Engineer: The starting design is a 77-residue minibinder against a Clostridiaceae protein annotated as polyketide cyclase / dehydrase and lipid transport.

Target: MEQGILIYKNIHEVYSVVEDNLRKALKLKGPLLHQESIYHMPSLKGERKVRQVITEVEENRLLSFVSFLGQDQVKTTYSFRDEGDGFTYVRLKEEATSDSMLRKYNYLLFSLPVLSSGAKKKLQRKLQSLKQMLEGEKK

Starting design: MSEEEIEELEEDIYALFFYMFPPGTGFYSPETLKRWLKELGALAKRLAAEGYSPEEIMMKVMILLGQLMEEAEEEAQ

In silico complex, binder last:
Amino acid sequence: MEQGILIYKNIHEVYSVVEDNLRKALKLKGPLLHQESIYHMPSLKGERKVRQVITEVEENRLLSFVSFLGQDQVKTTYSFRDEGDGFTYVRLKEEATSDSMLRKYNYLLFSLPVLSSGAKKKLQRKLQSLKQMLEGEKK
Amino acid sequence: MSEEEIEELEEDIYALFFYMFPPGTGFYSPETLKRWLKELGALAKRLAAEGYSPEEIMMKVMILLGQLMEEAEEEAQ
Repeated sequence: MEQGILIYKNIHEVYSVVEDNLRKALKLKGPLLHQESIYHMPSLKGERKVRQVITEVEENRLLSFVSFLGQDQVKTTYSFRDEGDGFTYVRLKEEATSDSMLRKYNYLLFSLPVLSSGAKKKLQRKLQSLKQMLEGEKK
Repeated sequence: MSEEEIEELEEDIYALFFYMFPPGTGFYSPETLKRWLKELGALAKRLAAEGYSPEEIMMKVMILLGQLMEEAEEEAQ
């Protein structure tokens, strides 16, 4: 699942804000590459541990991390492209790997557009929030 | 449904939830996500008691989750 947005700020500013947001979200300090954190995710039976690992860091181009819950994995990737004129195109991608639930129920995901629409809107809302933070718009 | 089948269904619902809301994307609050997960679990248990199959239950769970996400988007206006 991938969405993109055009942000009217230069690529260094955009990348720096995304990197800072990632540090705060994962509670990391210093160089990001290969750092790990543990997130305690709510479950129906208390809390489950999710291990998160920074897997790719390329300044002004790419930031990725993988979340692990048992055999299930989700890779999250921010990518950045300089569009000229001080503008930046940001893509946000989430991709599941080794997810046994998707193997059982993938046919339902294709037949339920409200859920796939919600997943796309979630990514677009994150990108819109990033754009608003960087551009300083309040409306 | 047997206890074992219900437990497997609950694990599948949790895997769906993890896929949709991996930590670090941070858009919804922990309180919101906890509430949604409880709602999905309650629906699943009710439908299991009513005799629905695991596939039917998962379909209805996915529909409810999509509706909860749409409602949250509307409230963010």

How does it sit?

Analyst: The structures and binding changes here are all computed, not measured. Binder helix 1 sets F18 among target M41, V50, L69 and V74, while its acidic residues pair with target K104 and R48. The following loop reaches target Y39, E94 and R125. Helix 2 touches target P42 to L44, and helix 3 lies along target L108, L112 and L115.

Engineer: Each mutant builds on the incumbent, the best design so far, and replaces it only by ranking higher. What about F27T and Y28E in the loop?

Analyst: Computed binding is about unchanged. Threonine adds a hydrogen bond to target R125, and glutamate trades tyrosine's packing on target K122 for a salt bridge to that same arginine. The polar gains may just offset the lost rings.

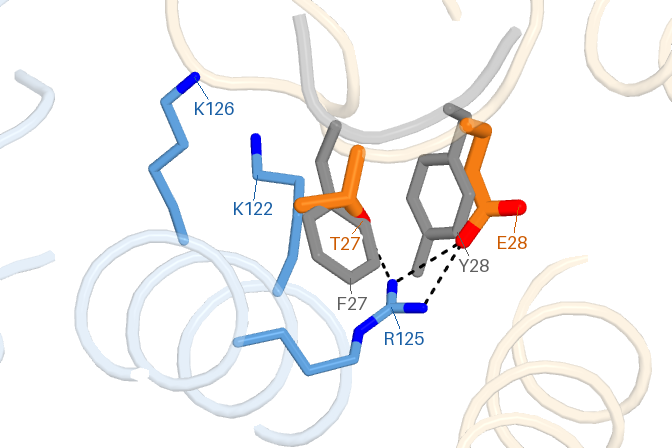
F27T and Y28E near target K122, R125 and K126, with old side chains gray, new ones orange and target residues blue. Dashes in these pictures mark polar contacts in a single prediction; a bond that most other predictions lack is treated as absent in the text.

Engineer: And F21L in the loop with M69R in helix 3?

Analyst: That mutant ranks far lower. The original residues rest against target K122 and G118, respectively, but the mutant cannot be placed reliably. Arginine might be repelled by nearby target lysines, though either mutation could be responsible.

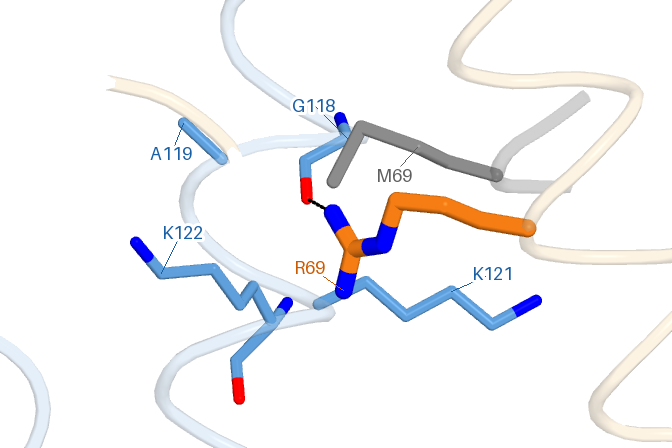
M69R beside target G118, A119, K121 and K122.

Engineer: What does F18R do in helix 1?

Analyst: It is predicted to weaken binding greatly. Phenylalanine fills the largely hydrophobic pocket around target M41, V50, L69 and V74. The mutant's placement is uncertain, but burying a charge there is probably costly.

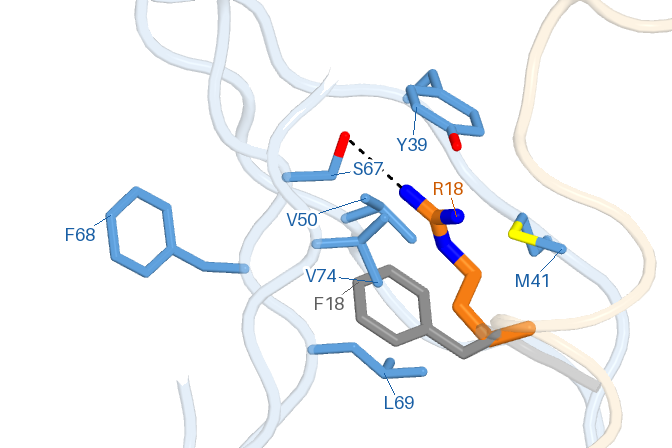
F18R among target M41, V50, F68, L69 and V74.

Engineer: How about L16F in helix 1 with E70D in helix 3?

Analyst: They rank about level with the incumbent. Phenylalanine keeps target M101 and adds L109 and L115, while aspartate forms a salt bridge to target K121. Binder L65 loses its own contact with target L115, so packing may simply be redistributed.

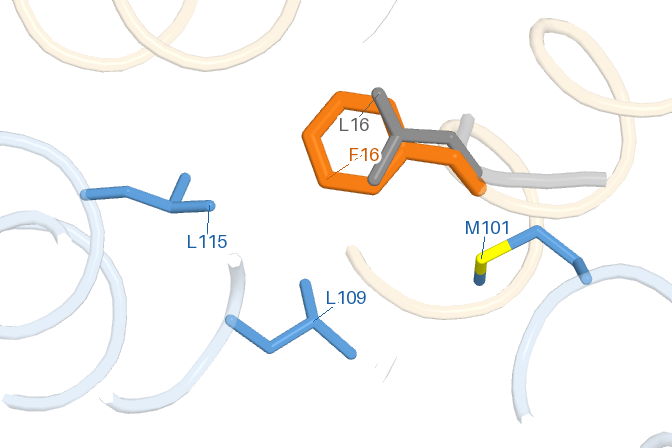
L16F with target M101, L109 and L115.

Engineer: Take L9I in helix 1 and M59L in helix 3.

Analyst: Computed binding goes down. Position 9 has no stable target contact either way, and leucine 59 keeps target L108 while adding L112. The contacts don't explain the drop.

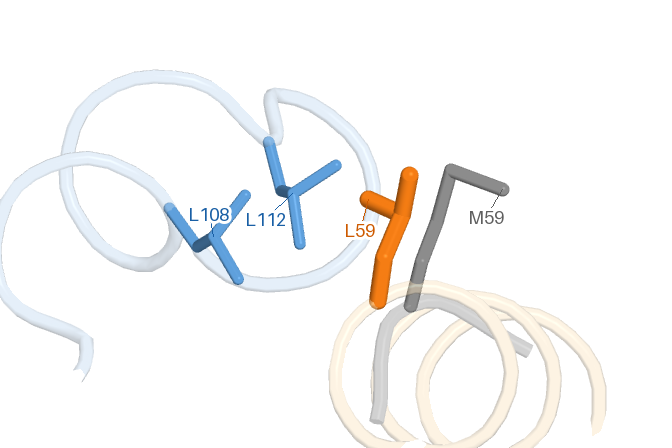
M59L beside target L108 and L112.

Engineer: What about M62I in helix 3?

Analyst: The prediction hardly moves. Methionine spans target L108, L109, L112 and L115, whereas the shorter isoleucine reaches only L115. New contacts elsewhere, including a hydrogen bond from binder D12 to target Y105, may compensate.

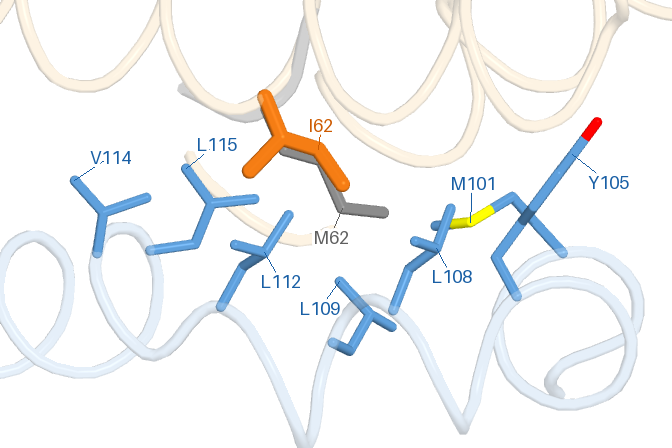
M62I facing target L108, L109, L112 and L115.

Engineer: And A15F in helix 1 with M58S in helix 3?

Analyst: The pair comes out behind in the prediction. Position 15 leaves target M101 for M41, R48, V50 and L69, while serine gives up most of methionine's packing on target Y105 and L108. Either the added bulk or the lost packing could be the cause.

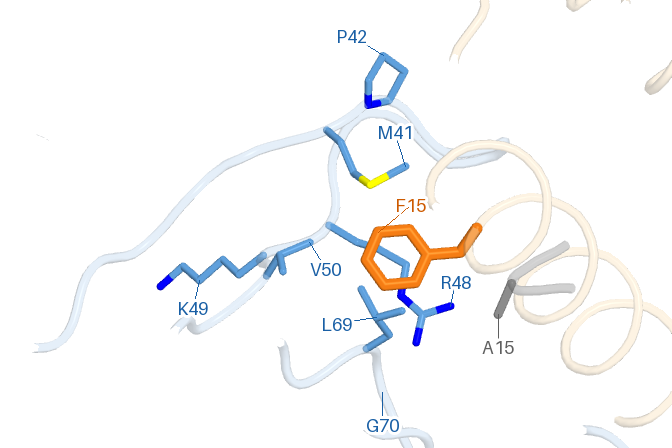
A15F near target M41, R48, V50 and L69, with the old binder laid onto the new pose.

Engineer: How does F27V fare in the loop?

Analyst: It ranks higher and becomes the incumbent. Valine keeps the packing on target R125, adds a backbone hydrogen bond to it and reaches target K126. Binder E70 also engages target S117 and K121. A compact nonpolar residue may let the loop settle closer; the similarly shaped threonine came with Y28E, which clouds that comparison.

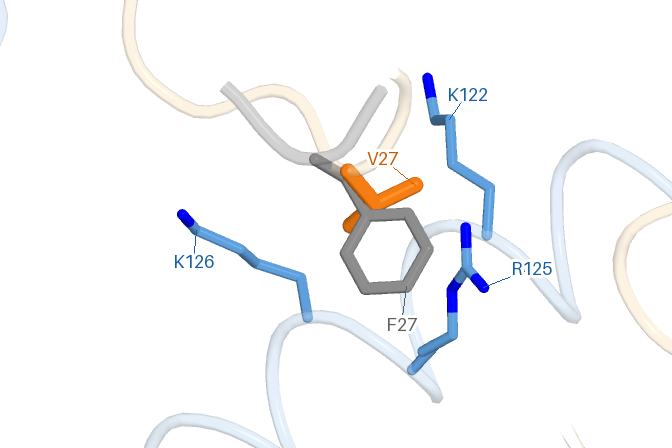
F27V near target K122, R125 and K126.

Engineer: What happens with M62Q in helix 3?

Analyst: It is expected to hurt. Of the target's leucine patch, glutamine retains only L115, and binder A15 and L16 lose target M101. Isoleucine shed the same leucines without penalty, so polarity is a likelier problem than reach.

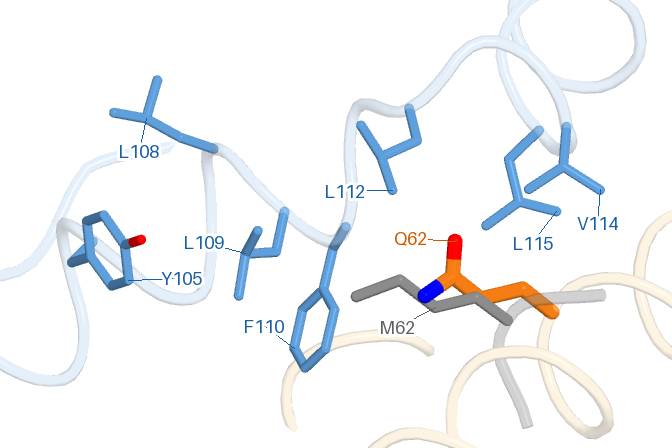
M62Q facing target L108, L109, L112 and L115.

Engineer: And Y14V in helix 1?

Analyst: Computed binding goes up, so it is kept. In the incumbent, tyrosine hydrogen-bonds to the backbone of target M41 and P42 and packs broadly around them. Valine touches just target S43 and L44, while binder E7 gains a salt bridge to target K45. Less bulk may accommodate this target loop better.

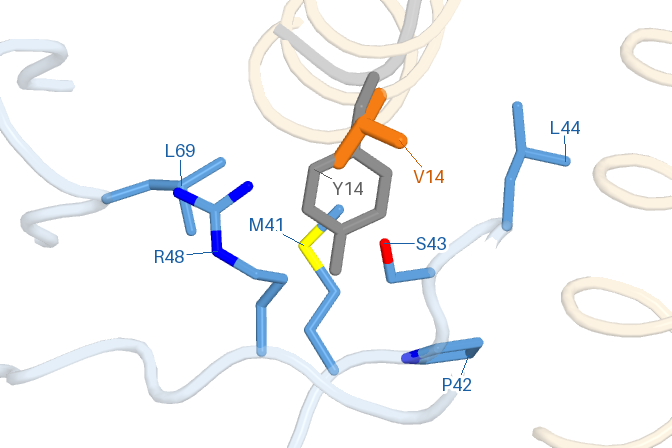
Y14V beside target M41, P42, S43 and L44.

Engineer: What about G24P in the loop with E70L in helix 3?

Analyst: Together they are predicted to strengthen binding, and both carry forward. Where glycine only grazed the target, proline lies against its A25, L26 and F65, and may stiffen the binder loop. Leucine exchanges a salt bridge with target K121 for packing along target V114, S117, G118 and K121. Their contributions can't be separated.

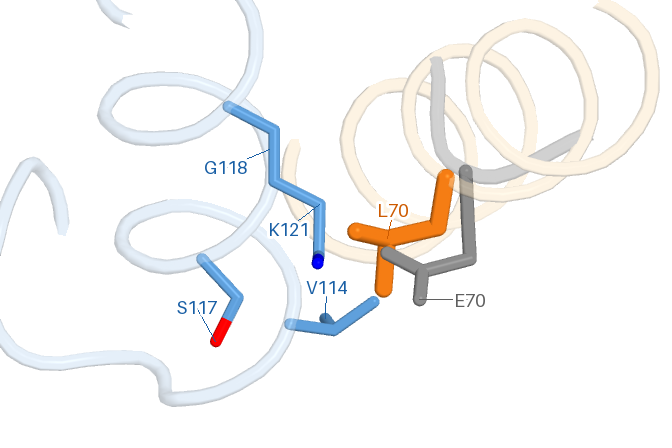
E70L with target V114, S117, G118 and K121.

Engineer: Consider F17R and M20Q, both in helix 1.

Analyst: This mutant comes out far behind in the prediction. Position 20 loses target L115, A119 and its backbone hydrogen bond to K122, meeting target Y39 instead. Position 17 makes little contact either way. The binder shifts and loses its salt bridges to target K104, perhaps because the two hydrophobic residues supported its fold or seating.

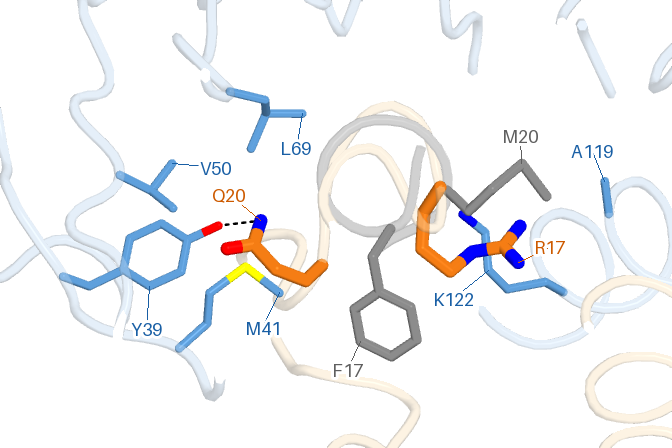
M20Q and F17R near target Y39, M41, A119 and K122, with the old binder laid onto the new pose.

Engineer: What does P30N do in helix 2?

Analyst: It makes no appreciable predicted difference. Asparagine touches target P42 where proline had no lasting contact, but binder P23 loses packing on target Q52, possibly an even trade.

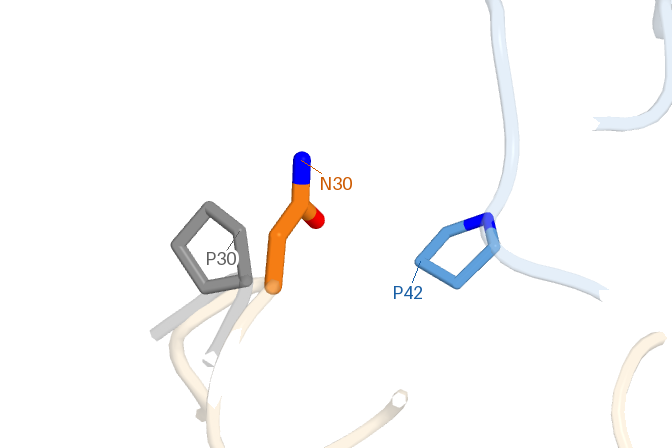
P30N beside target P42.

Engineer: And A15S in helix 1 with W36F in helix 2?

Analyst: They come out ahead in the prediction, giving a new incumbent. Alanine only rested against target M101; serine hydrogen-bonds to that residue's backbone and to target D72 and D99. A small hydroxyl seems suited to this polar spot. Position 36 has no consistent target contact, but could contribute through the binder's fold.

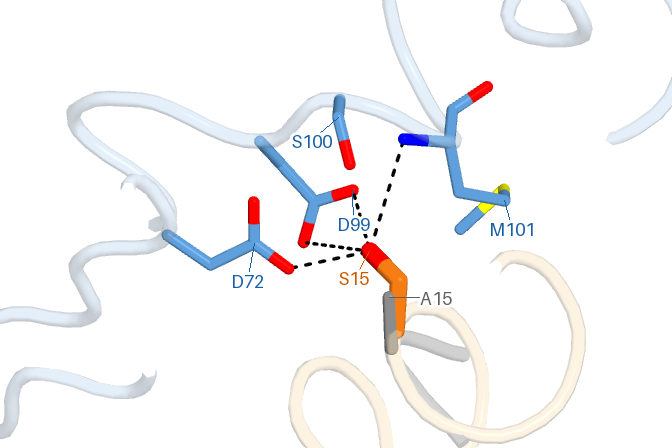
A15S among target D72, D99, S100 and M101.

Engineer: How about M59Y in helix 3?

Analyst: Computed binding holds about steady. Tyrosine keeps target L108 and adds L112, but binder S15 loses hydrogen bonds to target D99 and M101, which may cancel any benefit.

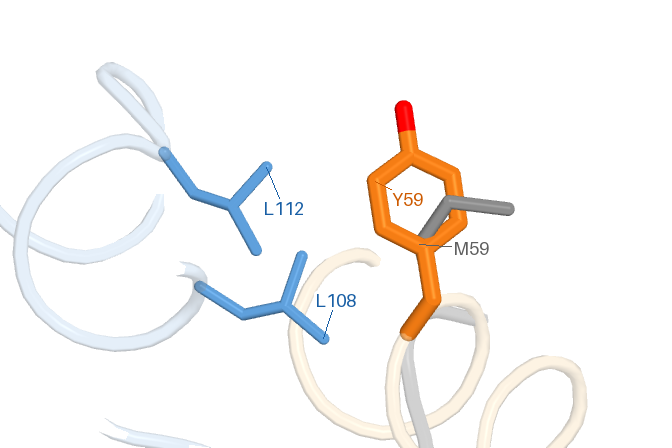
M59Y beside target L108 and L112.

Engineer: What of D12E and Y19I in helix 1?

Analyst: The ranking is much the same. Glutamate preserves the salt bridge to target K104 and adds a hydrogen bond to target Y105. The smaller isoleucine keeps target A96 and M101 but loses L102 and L109. These effects may balance.

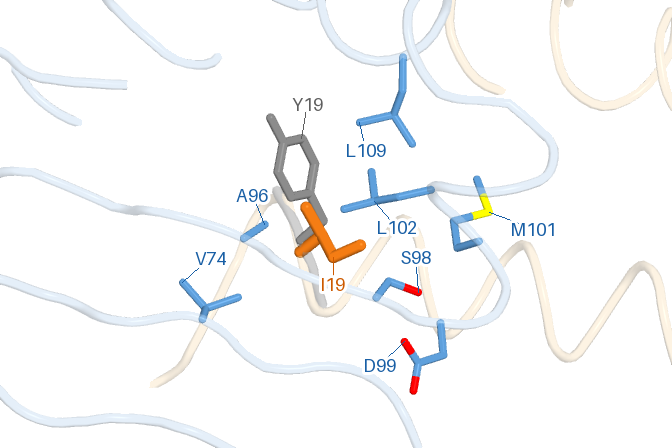
Y19I near target A96, M101, L102 and L109.

Engineer: And P22K in the loop?

Analyst: Computed binding goes down sharply. Lysine keeps proline's contacts with target V74 and E94, even adding a salt bridge to E94 and a hydrogen bond to target T76. However, binder Y19 loses target M101, and binder F21 loses target K122. Proline's rigidity probably matters more than the new polar bonds.

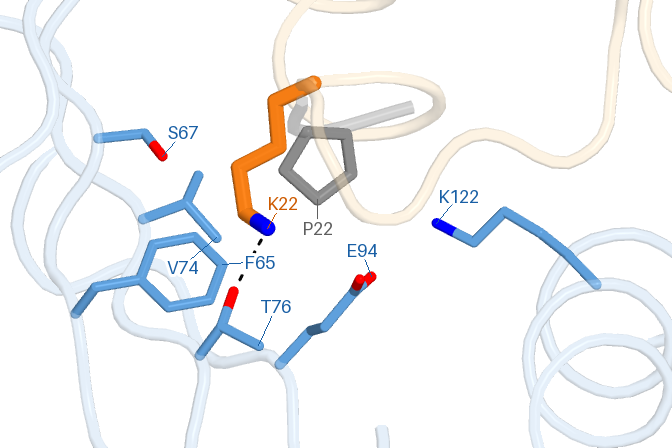
P22K among target S67, V74, T76 and E94.

Engineer: Which design is best overall?

Analyst: The one carrying Y14V, A15S, G24P, F27V, W36F and E70L. It ranks far higher than the start, with a confidently predicted interface.

Final design: MSEEEIEELEEDIVSLFFYMFPPPTGVYSPETLKRFLKELGALAKRLAAEGYSPEEIMMKVMILLGQLMLEAEEEAQ

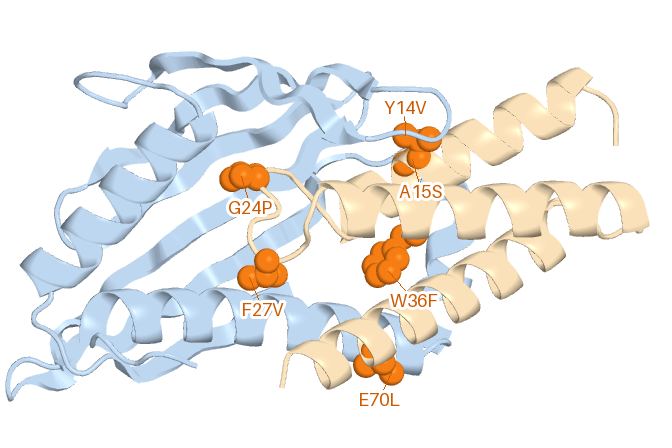
The final complex, with the target pale blue, the binder pale orange and side chains that differ from the start as orange spheres.

Engineer: So what does this target want from a binder?

Analyst: The predictions favor an aromatic anchor at binder position 18, a hydrophobic residue at 62 against the target's leucines, proline at 22, and compact valines at 14 and 27. Paired mutations suggest, less firmly, methionine at 20, a small hydrogen-bonding residue at 15, proline at 24 and leucine at 70. The best design also has helix 1 acids facing target K45, R48 and K104.

They disfavor charge at binder position 18, lysine at 22 and a polar residue at 62, and possibly polar replacements at 17 and 20. Extra contacts alone don't reliably raise computed binding, especially when existing ones are disturbed.